Student: What are the two sequences?

Tutor: The target is a bacterial Cys-tRNA(Pro)/Cys-tRNA(Cys) deacylase: MGKKQKTNAVRILEQQKISFDLIEYDLSGDQVDGVTVANKIGYPVFVVYKTLLVTAGTNKYFVCIIPVDKELDLKSVAKVVGEKKVELLSLKDLLPTTGYIRGGCSPIGMKKLFPTIIDESAQNLDYIIVSGGKIGLQVKLAVPNLLKMTKGKLTSISKKKSD

The starting design is an 84-residue minibinder: SLYKGLSPEEKEEAKEEIREEAKDNMKLLAKIFKQQYKELEKEVKGMSKKERKEAYRSFYRQARKDVRILKKIFREHLEAVDRQ

Predicted structure:
Amino acid sequence: MGKKQKTNAVRILEQQKISFDLIEYDLSGDQVDGVTVANKIGYPVFVVYKTLLVTAGTNKYFVCIIPVDKELDLKSVAKVVGEKKVELLSLKDLLPTTGYIRGGCSPIGMKKLFPTIIDESAQNLDYIIVSGGKIGLQVKLAVPNLLKMTKGKLTSISKKKSD
Amino acid sequence: SLYKGLSPEEKEEAKEEIREEAKDNMKLLAKIFKQQYKELEKEVKGMSKKERKEAYRSFYRQARKDVRILKKIFREHLEAVDRQ
């Protein structure tokens, strides 16, 4: 049922006995952005979150989890993490930093536990959906469990996408 | 700690799962390279012959690096099973 969909994220969830649902979606089509993922898995866009990394320089990385239909507010992130400036991690650096291929970056099971911020929009959700660590794989779990697993904190770090 | 307490048979099962995951990730990485290559073909149409050659060389250099990194990641996962 989900035996062959083992990623580091799934292994950690199972080892820690966290209740979660594994959701697969078909990879057909040219573009797979987060809103498209929400539509493919049949969940409201506002429960589907993407995982982005920012850097404040050498070996200073922060994980940011925001709704798939929002943009990261880099100034808010810098303030929250106590840095003068942060910038999105280059896509070429994502794999060596996190251990995940772009499009399959889970906040769970990265190479290291990085400081993690979850957008405060997640505060009152019954559940959150994030990458399961592989393109085509999502995990659905309770927000308190994601916070516990990532040692994360809830803060406003997203903004509306530019038109 | 992730593989703590596994029997020898359970460790071999975990390694097989990691090998299957590695194969799946290689296939997905190949799909990403295919898409990037299609975009590169569009970008190079306006370039000189010399610029096109360098653009393709840079693409393949990054692609080879990504493959090496992915293999290293899964080798480290396999080693973690044996160390625990």
């Amino acid at each position: 049922m989900g035996k062959k969909q083992k990623t580091n994220a799934v292994r950690i969830l199972e080892q820690q006995k966290i209740s979660f649902d594994l959701i697969e979606y078909d990879l057909s089509g040219d573009q797979v952005d987060g809103v498209t993922v929400a539509n493919k898995i049949g969940y409201p866009v506002f429960v589907v979150y993407k995982t982005l990394l920012v850097t404040a320089g050498t070996n200073k990385y922060f994980v940011c989890i925001i709704p798939v239909d929002k943009e990261l507010d880099l100034k808010s992130v810098a303030k929250v993490v106590g840095e003068k400036k942060v910038e999105l991690l280059s896509l070429k650096d994502l794999l060596p930093t996190t251990g995940y291929i772009r499009g399959g970056c889970s906040p769970i099971g990265m190479k290291k536990l990085f400081p993690t911020i979850i957008d405060e929009s997640a505060q009152n959700l019954d559940y959150i959906i994030v990458s399961g660590g592989k393109i085509g794989l999502q995990v659905k779990l309770a927000v308190p469990n994601l916070l516990k697993m990532t040692k994360g904190k809830l803060t406003s770090i997203s903004k509306k996408k530019s038109d | 700690s992730l593989y703590k307490g596994l029997s020898p048979e359970e460790k071999e099962e975990a390694k097989e799962e990691i090998r299957e995951e590695a194969k799946d990730n290689m296939k997905l990485l190949a799909k990403i390279f295919k898409q990037q290559y299609k975009e590169l073909e569009k970008e190079v149409k306006g370039m000189s012959k010399k610029e096109r050659k360098e653009a393709y060389r840079s693409f393949y250099r990054q692609a080879r690096k990504d493959v090496r990194i992915l293999k290293k990641i899964f080798r480290e996962h396999l080693e973690a099973v044996d160390r625990q």

Student: Where do they meet?

Tutor: The binder's opening loop and first helix lie against target Lys6, Thr7, Arg11, Ile12 and Gln15, and that helix continues past target Ile101, Lys134 and Ile135. Its second helix covers target Leu95, Pro96 and Gly99. All structures and outcomes here are computed, with no experimental confirmation. Each design alters the reference, the best binder so far.

Student: Take Ile18Glu/Gln36Met. In the first helix, Ile18 grazes target Arg11 and Gln36 grazes target Arg102. What happens?

Tutor: The design is predicted to bind more weakly. It has no reliable pose, and such faint original contacts don't explain the loss.

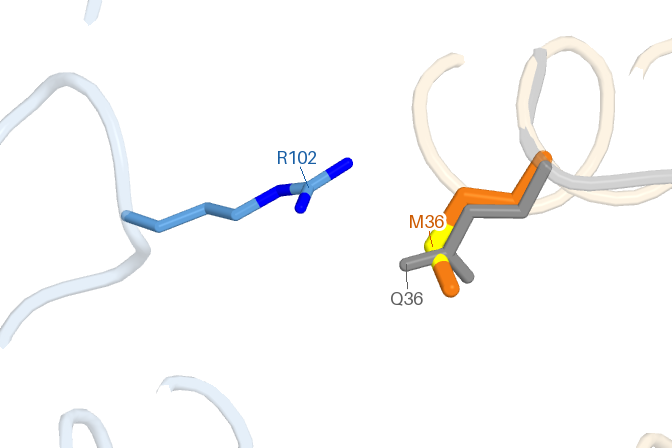
Gln36Met overlaid on the reference pose near Arg102, with the old side chain gray, the new one orange and target residues blue. Each close-up shows one of several predicted models, with close polar atoms joined by dashes; the text goes by what most predictions agree on, which may be fewer bonds.

Student: What about Ile18Ala/Glu21Gln? Besides Ile18's light contact, Glu21 packs against target Lys6 and Thr7 and forms a salt bridge with target Arg11.

Tutor: Predicted binding is weaker, and the placement is uncertain. Glutamine lacks the charge for that bridge, a plausible cause, though Ala18 could contribute.

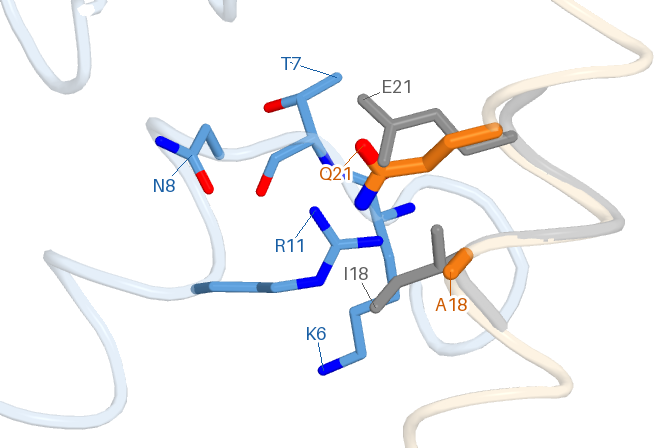
Ile18Ala/Glu21Gln overlaid on the reference pose, with target Lys6, Thr7, Asn8 and Arg11.

Student: And Leu28Ile, where the first helix rests on target Lys134 and Ile135?

Tutor: This is predicted to bind more tightly and becomes the reference. Ile28 keeps both partners, so branching nearer the backbone may simply fit this surface better.

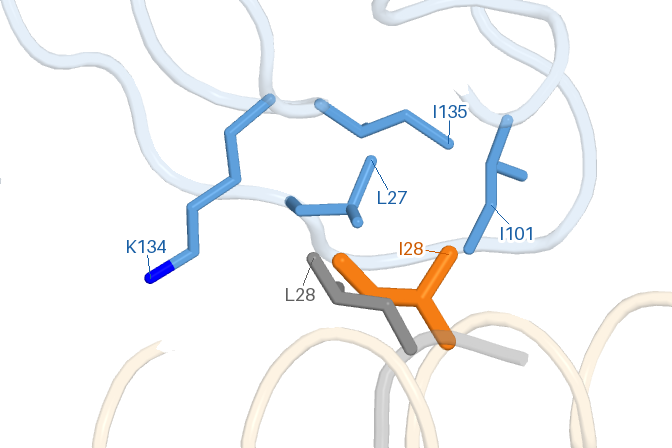
Leu28Ile with target Leu27, Ile101, Lys134 and Ile135.

Student: How does Glu21Gln/Asp66Met fare? Glu21 now packs against target Lys6, and Asp66, in the second helix, brushes target Leu95.

Tutor: Binding is predicted to be far weaker, with no dependable pose. Both substitutions remove negative charge facing a lysine- and arginine-rich site, and either could be responsible.

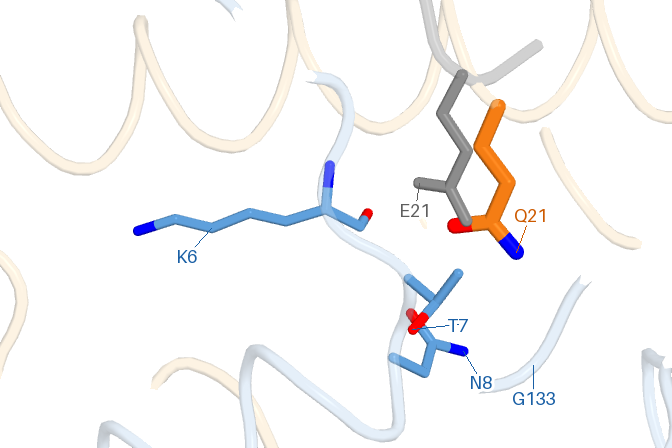
Glu21Gln with target Lys6, Thr7, Asn8 and Gly133.

Student: What of His77Tyr? This second-helix histidine only skims target Asn8.

Tutor: Predicted binding is essentially unchanged, so the reference stands. Tyrosine lightly touches target Asn8 and Gly99, apparently too little to matter.

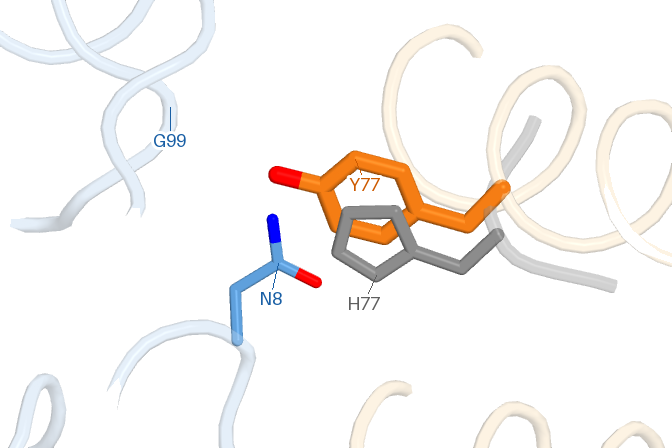
His77Tyr with target Asn8 and Gly99.

Student: Suppose we take Glu21Phe/Asp66Ala, changing the residues beside target Lys6 and Leu95, respectively.

Tutor: That design is predicted to bind much more weakly, and its position is unresolved. Again both carboxylates go, and an aromatic ring may suit the polar surroundings of position 21 poorly.

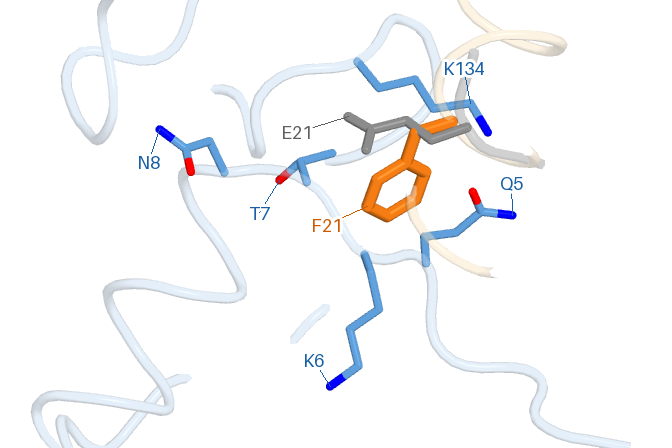
Glu21Phe overlaid on the reference pose, with target Lys6, Thr7, Asn8 and Lys134.

Student: And Asp66Asn alone, at that marginal contact with target Leu95?

Tutor: Far weaker binding is predicted, without a trustworthy pose. Asparagine is nearly the same size, which points to charge. The Leu95 contact doesn't explain it; attraction to nearby target Lys92 might.

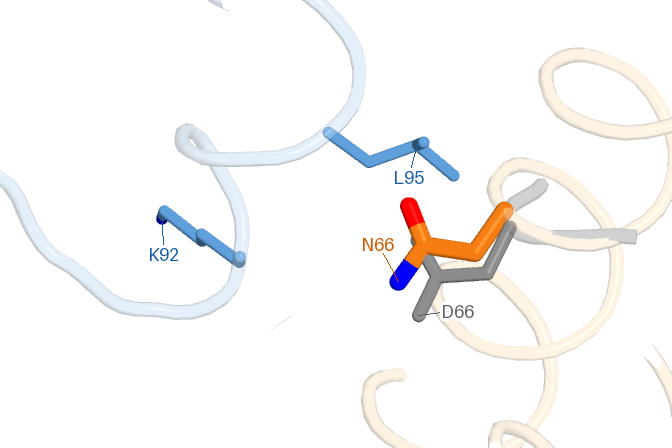
Asp66Asn with target Lys92 and Leu95.

Student: What about Ile18Tyr/Gln35Tyr? Ile18 just reaches target Arg11, while Gln35, further along the first helix, skims target Asp30 and Gln31.

Tutor: The pair is predicted to bind much more weakly, and no convincing arrangement emerges. Bulky rings might crowd the interface edges, but neither substitution can be singled out.

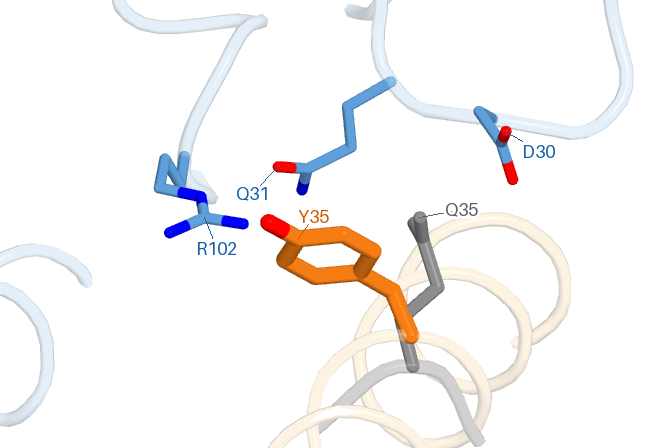
Gln35Tyr with target Asp30, Gln31 and Arg102.

Student: Does Ser1Gly matter? Ser1, in the opening loop, makes a backbone hydrogen bond to target Gln15.

Tutor: Predicted binding stays about level, and the reference keeps Ser1. Glycine makes the same bond, which presumably needs no side chain.

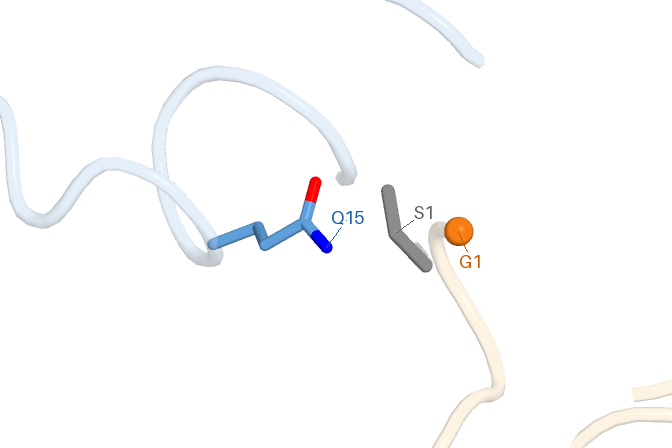
Ser1Gly with target Gln15.

Student: How about Lys31Arg/Lys65Arg? Lys31, in the first helix, grazes target Leu27, and Lys65, in the second, has no lasting target contact.

Tutor: Together they are predicted to bind more tightly, and both enter the reference. Arg31 packs against target Leu27 and hydrogen bonds to the backbone of Leu27 and Gly29, while Arg65 bonds to the backbone of target Lys92. Arginine's reach and multiple donors probably suit exposed carbonyls, though the credit can't be divided.

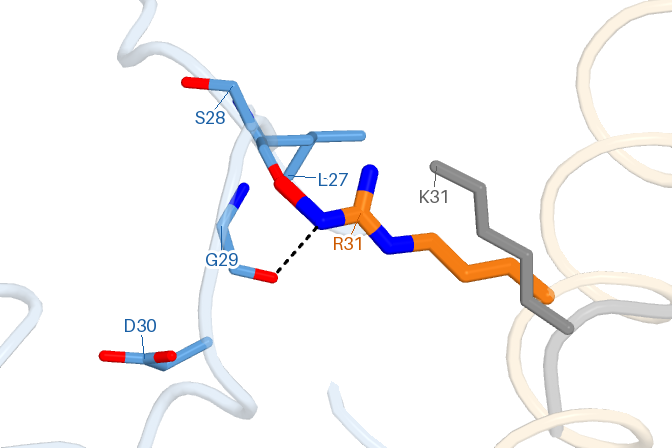
Lys31Arg with target Leu27, Ser28, Gly29 and Asp30.

Student: And Glu21Leu/Leu29Phe? In this reference Glu21 pairs with target Arg11, and Leu29, in the first helix, lightly touches target Ile101.

Tutor: Predicted binding weakens sharply, leaving the pose in doubt. Leucine cannot form the salt bridge, and phenylalanine's share is unclear.

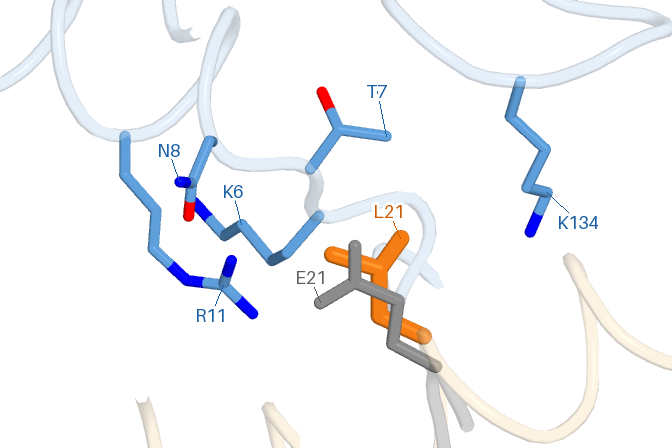
Glu21Leu overlaid on the reference pose, with target Lys6, Thr7, Arg11 and Lys134.

Student: What does Glu21Leu do alone, replacing the partner of target Arg11?

Tutor: It too is predicted to bind far more weakly, with no settled placement, so the loss doesn't require Phe29. Every design replacing Glu21, whether with glutamine, phenylalanine or leucine, falls behind, suggesting that this basic patch needs an acid.

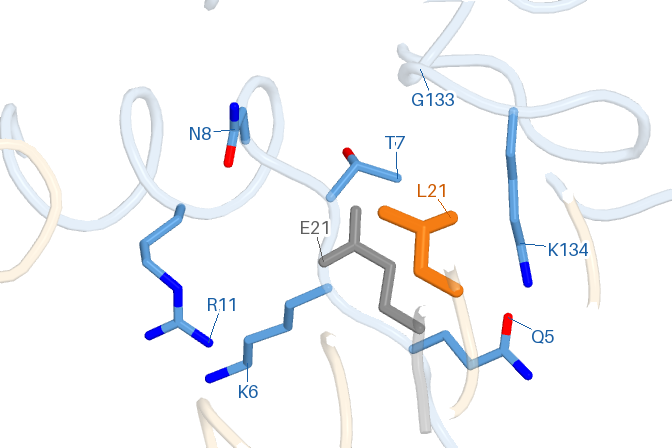
Glu21Leu with target Lys6, Thr7, Arg11 and Lys134.

Student: What about Leu29Gly, at the light contact with target Ile101?

Tutor: The prediction is much weaker binding. Gly29 still grazes Ile101, but binder Ile28 loses the packing it has on that residue in the reference. Leucine may support the hydrophobic cluster, and glycine may also loosen the helix.

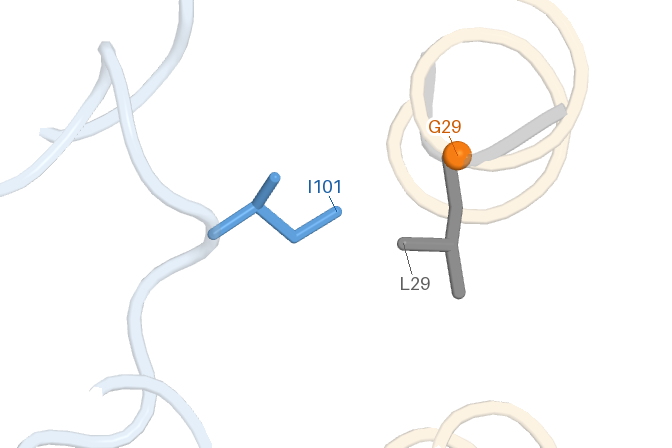
Leu29Gly with target Ile101.

Student: And Asp66Asn with both arginines present? Asp66 still only brushes target Leu95.

Tutor: Once more the design is predicted to bind far more weakly and lacks a credible pose. The same result in two backgrounds strengthens the case for the carboxylate.

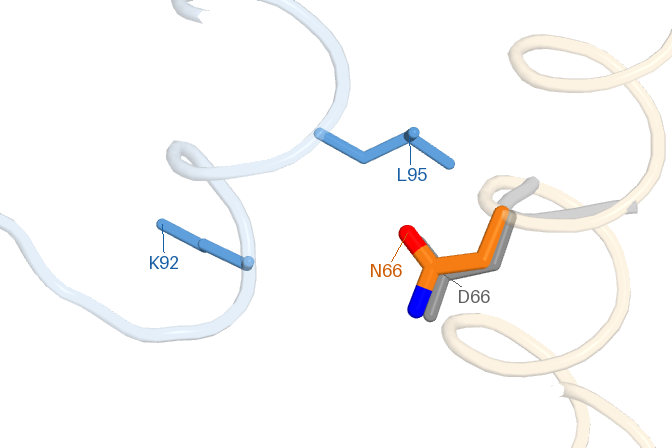
Asp66Asn with target Lys92 and Leu95.

Student: What happens with Asn25Gln/Ile69Val? Asn25, in the first helix, packs against target Ile101, and Ile69, in the second, against target Leu95 and Pro96.

Tutor: This design is predicted to bind far more tightly and takes over as the reference. Gln25 keeps Ile101, adds packing on target Lys134 and hydrogen bonds to the backbone of target Gly133. Val69 retains both partners. Binder Glu21 gains packing on target Thr7 and binder Ile32 on target Ile135, while binder Ile28 leaves target Ile101. Glutamine's extra reach is a plausible reason, but the smaller valine may also let the helices settle.

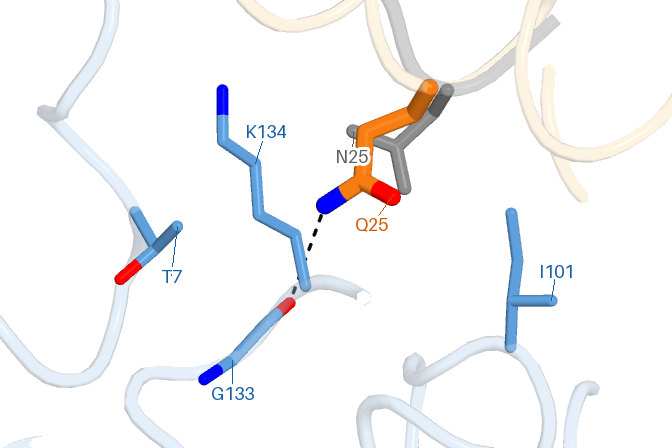
Asn25Gln with target Thr7, Ile101, Gly133 and Lys134.

Student: And Asp24Pro/Ile28Asn? In the first helix, Asp24 forms a salt bridge with target Lys134, and Ile28 packs against target Leu27, Lys134 and Ile135.

Tutor: Much weaker binding is predicted, and the pose is unreliable. Proline removes the charge and tends to disrupt helices, while asparagine puts a polar group on a hydrophobic patch. Either could suffice.

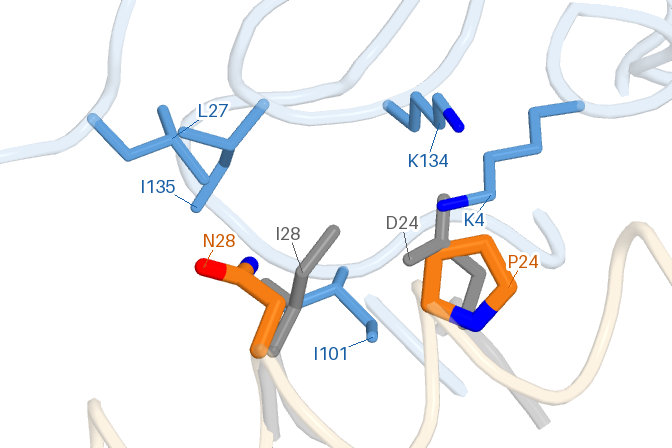
Asp24Pro/Ile28Asn overlaid on the reference pose, with target Leu27, Ile101, Lys134 and Ile135.

Student: Which design is best overall?

Tutor: The one carrying Asn25Gln/Leu28Ile/Lys31Arg/Lys65Arg/Ile69Val. It has a confidently modelled interface and is predicted to bind far more tightly than the start: SLYKGLSPEEKEEAKEEIREEAKDQMKILARIFKQQYKELEKEVKGMSKKERKEAYRSFYRQARRDVRVLKKIFREHLEAVDRQ

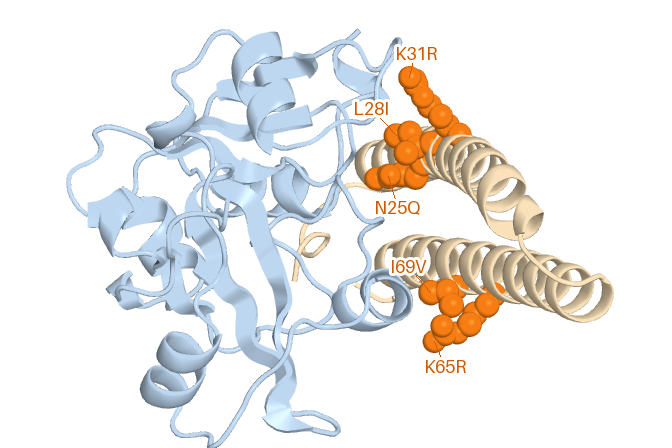
The final complex, with the target pale blue, the binder pale orange and side chains that differ from the start as orange spheres.

Student: So what does this target want from a binder?

Tutor: The predictions favor a hydrophobic center flanked by acids. Binder Ile28, Leu29, Ile32, Val69, Leu70 and Ile73 cover the surface around target Leu95, Pro96, Ile101 and Ile135, while Leu2 and Tyr3 rest by target Arg11. Binder Glu21 pairs with target Arg11, and Asp24 with target Lys134. Binder Asp66 appears essential despite its slight contact.

They also favor long hydrogen-bond donors near exposed target backbone: binder Gln25 by Gly133, Arg65 by Lys92 and Arg31 by Leu27, although Arg31 retains only packing in the final model and none of these is isolated. Binder positions 1 and 77 tolerate the substitutions seen. The predictions argue against neutralizing Glu21 or Asp66 and against glycine at 29. On the evidence of paired substitutions only, they also discourage replacing Ile18, or combining proline at 24 with a polar residue at 28.